The starting design is an antibody Fv, a heavy chain (HC) paired with a light chain (LC), set against an AsnC family transcriptional regulator from Pseudodonghicola, or possibly one domain of it. All complexes here are computer models, and all binding outcomes are predictions drawn from them.

Target: MSTCVFIQLRCKPGTTYRVAEKIALREIHSELYSTSGEYDLLMKVYIPESEDVGKYINDHLLDIEGIERSMTTMTYKVF

Starting design: VH: QVQLVQSGGGVVQPGRSLKLSCLASGYTSDDFYMNWVKQRPGRGLEWIGRILVKDDYLHYNQDFKDRFTISRDKSKNTLYLQMNSLRPEDTAVYYCARSTPFYFDDWGQGTLVTVSS VL: DIQMTQSPSTLSASVGDRVTITCKASENSVMALSWYQQKPGKAPKLLIYGASRLQTGVPSRFSGSGSGTDFTLTISSLQPDDFATYYCGQEYGFLFTFGQGTKVEVK

Numbering runs sequentially along each chain, and residues without an HC or LC label belong to the target. The HC CDR-H3 loop lies on a target helix bearing Y17, A20, E21, A24 and L25. CDR-H1 and CDR-H2 meet the end of that helix and E27 in the loop beyond. The LC flanks Y17 and reaches H29 in the loop and S34 on the following strand. Each variant is built on the working design, the best so far, and compared with it.

We begin with HC Y57M, HC F102K and LC F94D. The old rings rest on E27, on the helix from Y17 to A24, and on H29, respectively. Following these edits, the binder is predicted to bind more weakly. No reliable pose emerges. Trading three aromatic rings away probably costs packing, but we cannot single out one edit.

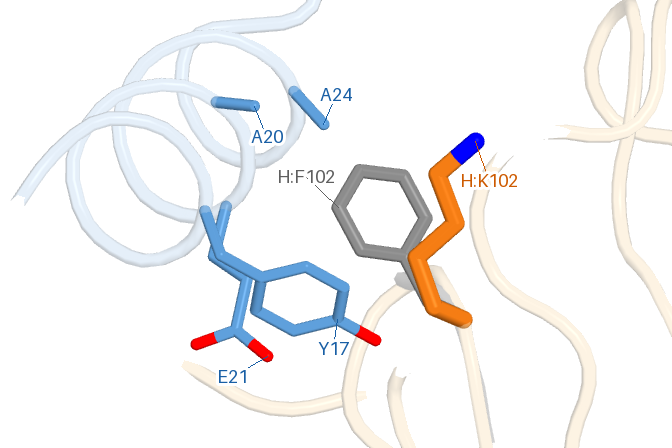
HC F102K laid onto the earlier pose near Y17, A20, E21 and A24, with the old side chain gray, the new one orange and target residues blue. Dashes in these pictures mark polar contacts in a single prediction; the discussion ignores those that don't recur across predictions.

Now take LC F94Y, in CDR-L3, where phenylalanine lies against H29. With this edit installed, the binder is expected to prove superior. Tyrosine packs on both E27 and H29 and hydrogen-bonds to the backbone and side chain of H29, while LC Y92 gains a hydrogen bond to Y33. The added hydroxyl seems to satisfy the loop's polar groups without sacrificing ring packing. The edit joins the working design.

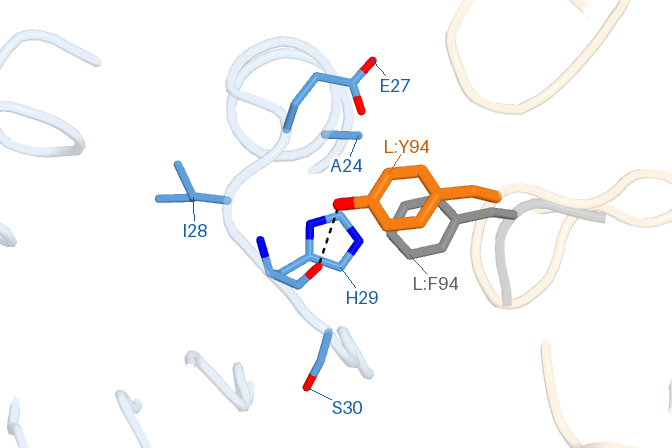
LC F94Y beside E27, I28 and H29.

The next variant combines HC D31V, HC F32I and HC T100R. HC D31 packs on L25, HC F32 only grazes it, and HC T100 just brushes E21. Predicted affinity comes out far behind the working design, and the complex cannot be placed with confidence. Such modest original contacts do not explain so large a loss.

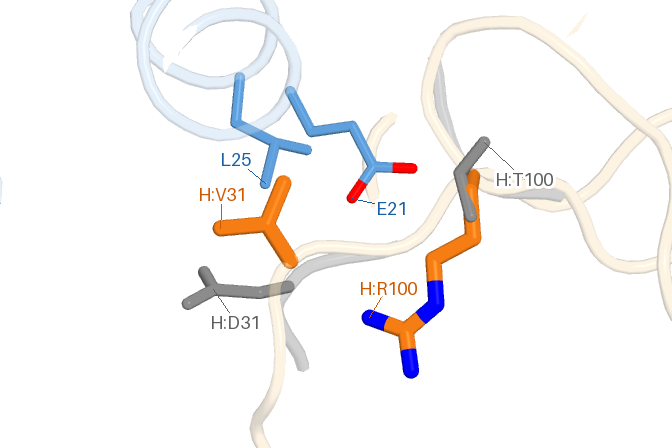
HC D31V and HC T100R laid onto the earlier pose near E21 and L25.

Consider HC Y33F, HC K54D and LC Y94F together. The original side chains hydrogen-bond to E27, the L25 backbone and H29, respectively. After these edits, modelled binding is much weaker, with no dependable pose. All three lose their hydrogen-bond donors, and the aspartate brings negative charge near E27. The polar network probably matters, though only the LC edit has been compared in isolation.

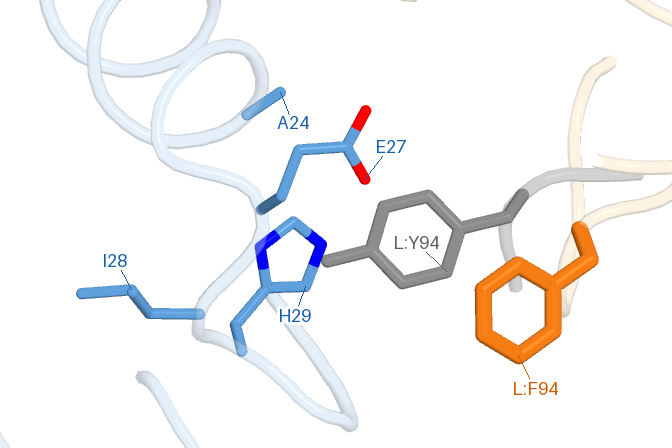
LC Y94F laid onto the earlier pose near E27, I28 and H29.

LC G50F puts a ring in CDR-L2, where glycine scarcely reaches Y17. The binder is predicted to be roughly equivalent. The ring packs on Y17 and E21, and HC T100 meets E21, but HC F102, HC Y103 and LC M31 each lose a contact with Y17. Gains and losses appear to cancel, and we keep glycine.

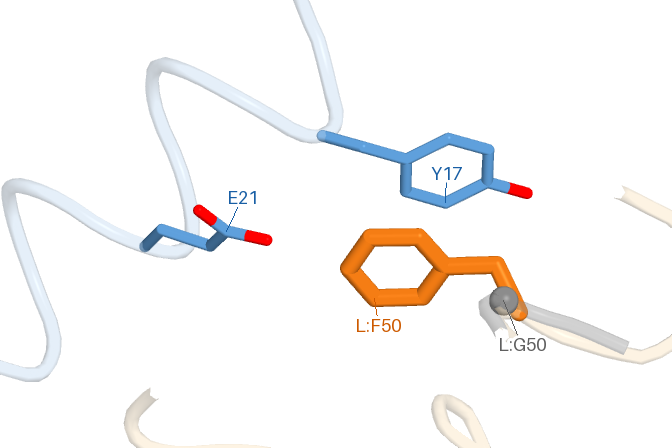
LC G50F beside Y17 and E21.

Another variant carries HC D31L, HC R50L and LC G50P. HC D31 lies on L25, HC R50 has no stable target contact, and LC G50 skims Y17. Computed affinity falls far behind, and no trustworthy pose is found. Proline restricts the backbone and the arginine may support neighbouring loops, but the contacts cannot settle the cause.

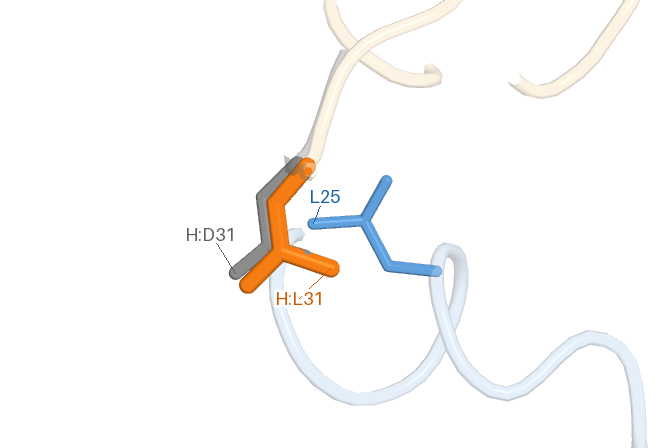
HC D31L laid onto the earlier pose near L25.

HC Y57N shortens a CDR-H2 side chain that packs on E27. Following this edit, the binder is predicted to bind much more strongly. Asparagine hydrogen-bonds to E27, LC Y94 adds a bond to the E27 backbone, and LC M31 reaches L32. A small amide donor plausibly suits the carboxylate better than a bulky ring does, and may let the neighbours settle closer. We carry it forward.

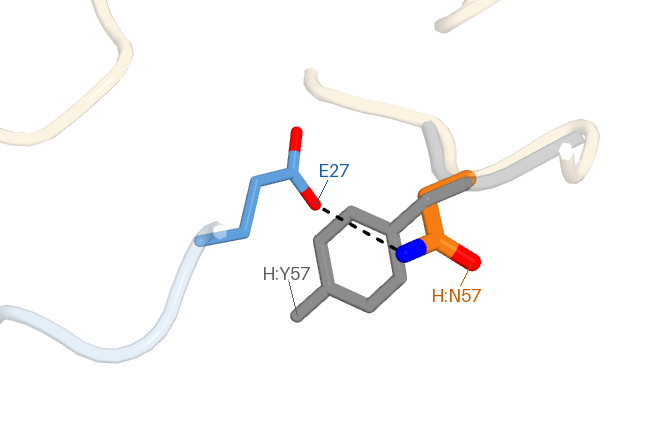
HC Y57N beside E27.

HC F102Y adds a hydroxyl to the CDR-H3 ring spanning Y17, A20, E21 and A24. The result is expected to be a far inferior binder. Tyrosine retains only A20 and E21. Although HC T100 picks up E21, the hydrogen bonds from LC M31 to Y17 and from LC Y94 to the E27 backbone disappear. This largely nonpolar patch probably has no good place for a hydroxyl, unlike the loop at H29.

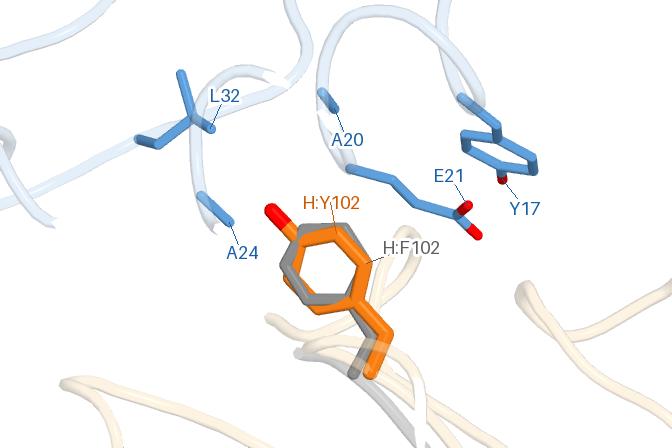
HC F102Y among Y17, A20, E21, A24 and L32.

Next door, HC P101F replaces a proline seated on A24 and L25. Predicted affinity trails the working design by a wide margin, and the model gives no convincing pose. Proline is compact and constrains the backbone, so phenylalanine may both crowd the helix and loosen CDR-H3.

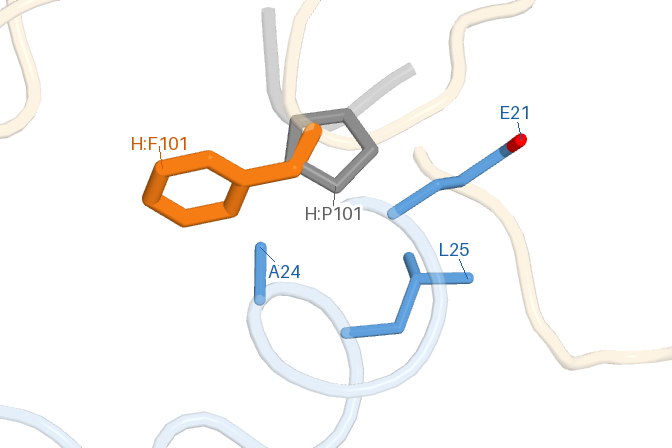
HC P101F near E21, A24 and L25.

HC L52Y enlarges a CDR-H2 residue that rests on E27. With this edit, modelled binding is much weaker. Tyrosine packs on L25 instead, while LC M31 loses Y33 and L41, and LC Y92 loses its hydrogen bond to Y33. Losses on the other chain suggest that the larger ring shifts the whole Fv away from the strand.

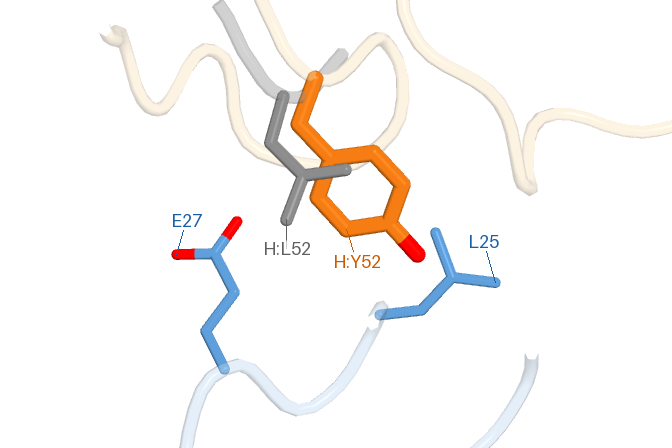
HC L52Y beside L25 and E27.

LC Y94I replaces the tyrosine that packs on and hydrogen-bonds to the loop at E27 and H29. The binder is predicted to prove far inferior. Isoleucine makes no lasting target contact. HC H59 loses its hydrogen bond to E27 and LC M31 loses Y33, although HC T100 gains E21. A short, branched hydrocarbon apparently offers neither the reach nor the polarity this loop needs.

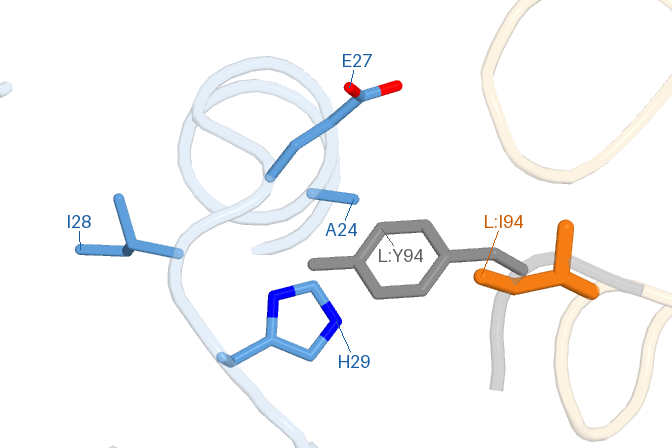
LC Y94I near E27, I28 and H29.

HC Y103H changes a CDR-H3 ring that packs on Y17. Computed affinity comes out about even. Histidine keeps the packing and adds a hydrogen bond to Y17, and HC T100 now packs on and bonds to E21. However, LC M31 loses its backbone bond to Y17 and its contacts with L32 and Y33. The exchange seems balanced, and the working design stays unchanged.

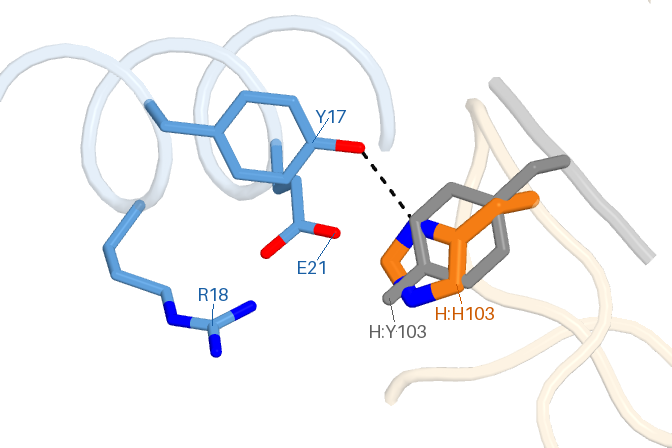
HC Y103H beside Y17, R18 and E21.

Now combine HC Y103H with LC M31F and LC Y92F. HC Y103 lies on Y17. LC M31, in CDR-L1, bonds to Y17 through its backbone and touches Y17, A20, L32, Y33, S34 and L41. LC Y92, in CDR-L3, packs on and bonds to Y33. Following these edits, the binder is predicted to bind more strongly.

HC H103 and HC T100 again bond to Y17 and E21. LC F31 packs on just A20 and S34, LC F92 covers E31 and Y33, and framework residue LC Y49 gains a hydrogen bond to R18. Since histidine alone was neutral, the LC edits probably contribute, perhaps by fitting the strand better alongside it, but we cannot separate them. All three enter the working design.

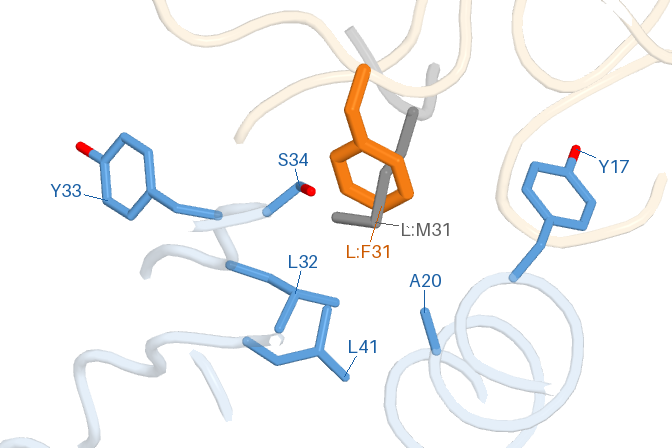
LC M31F among Y17, A20, L32, Y33, S34 and L41.

LC G50R returns to the glycine at the edge of Y17. We expect a roughly equivalent binder from this edit. Arginine packs on Y17, HC L52 gains L25 and HC N57 packs on E27, but HC T100 and HC P101 lose hold of E21. As with phenylalanine here, added bulk seems merely to redistribute contacts. Glycine stays.

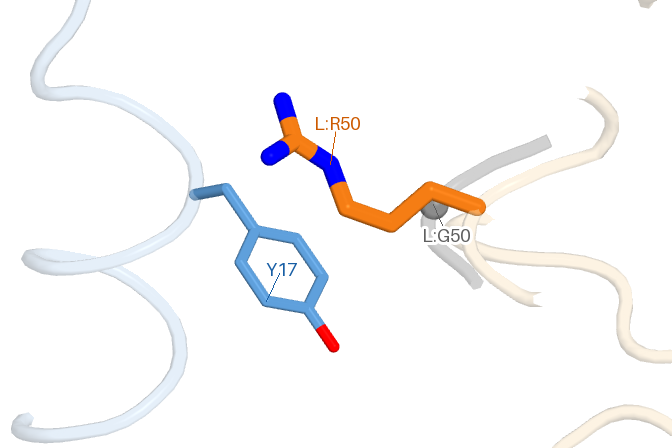
LC G50R beside Y17.

Take HC D31W, HC H103N and LC Y94K, replacing residues that contact L25, Y17, and the E27 and H29 pair, respectively. Predicted affinity comes out far behind. Tryptophan touches L25 and R26, asparagine bonds to Y17 without packing on it, and lysine touches only E27. HC K54 and LC Y49 lose their hydrogen bonds, and HC H59 stops packing on E27. Losing H29 fits the other replacements of LC Y94, though any of the three edits may contribute.

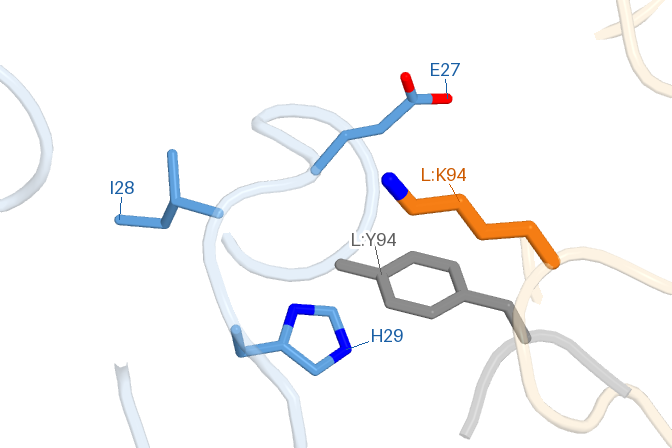
LC Y94K near E27, I28 and H29.

The best design overall carries HC Y57N and Y103H with LC M31F, Y92F and F94Y. Its modelled interface is confident, and it is predicted to bind far better than the starting design.

Final design: VH: QVQLVQSGGGVVQPGRSLKLSCLASGYTSDDFYMNWVKQRPGRGLEWIGRILVKDDNLHYNQDFKDRFTISRDKSKNTLYLQMNSLRPEDTAVYYCARSTPFHFDDWGQGTLVTVSS VL: DIQMTQSPSTLSASVGDRVTITCKASENSVFALSWYQQKPGKAPKLLIYGASRLQTGVPSRFSGSGSGTDFTLTISSLQPDDFATYYCGQEFGYLFTFGQGTKVEVK

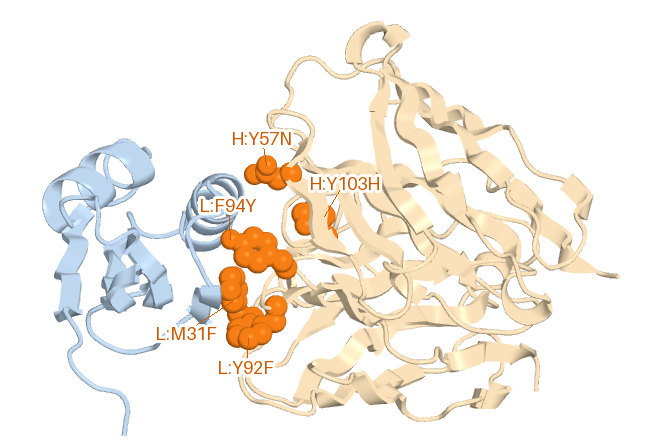
The final complex, with the target pale blue, the binder pale orange and side chains that differ from the start as orange spheres.

What does this target want? On the helix, the predictions favor closely fitting nonpolar side chains: proline at HC 101 and phenylalanine at HC 102. At Y17 they accept either tyrosine or histidine at HC 103. On the strand they favor phenylalanines at LC 31 and LC 92, tested only together and with that histidine.

Around E27 and H29, the predictions favor well-placed hydrogen-bonding groups, most clearly asparagine at HC 57 and tyrosine at LC 94, with HC Y33, HC K54 and HC H59 completing the modelled network. They argue against large rings at HC 52 or HC 101, a hydroxyl on the HC 102 ring, and replacing the LC 94 tyrosine. Extra bulk at LC 50 brings new contacts but no predicted gain.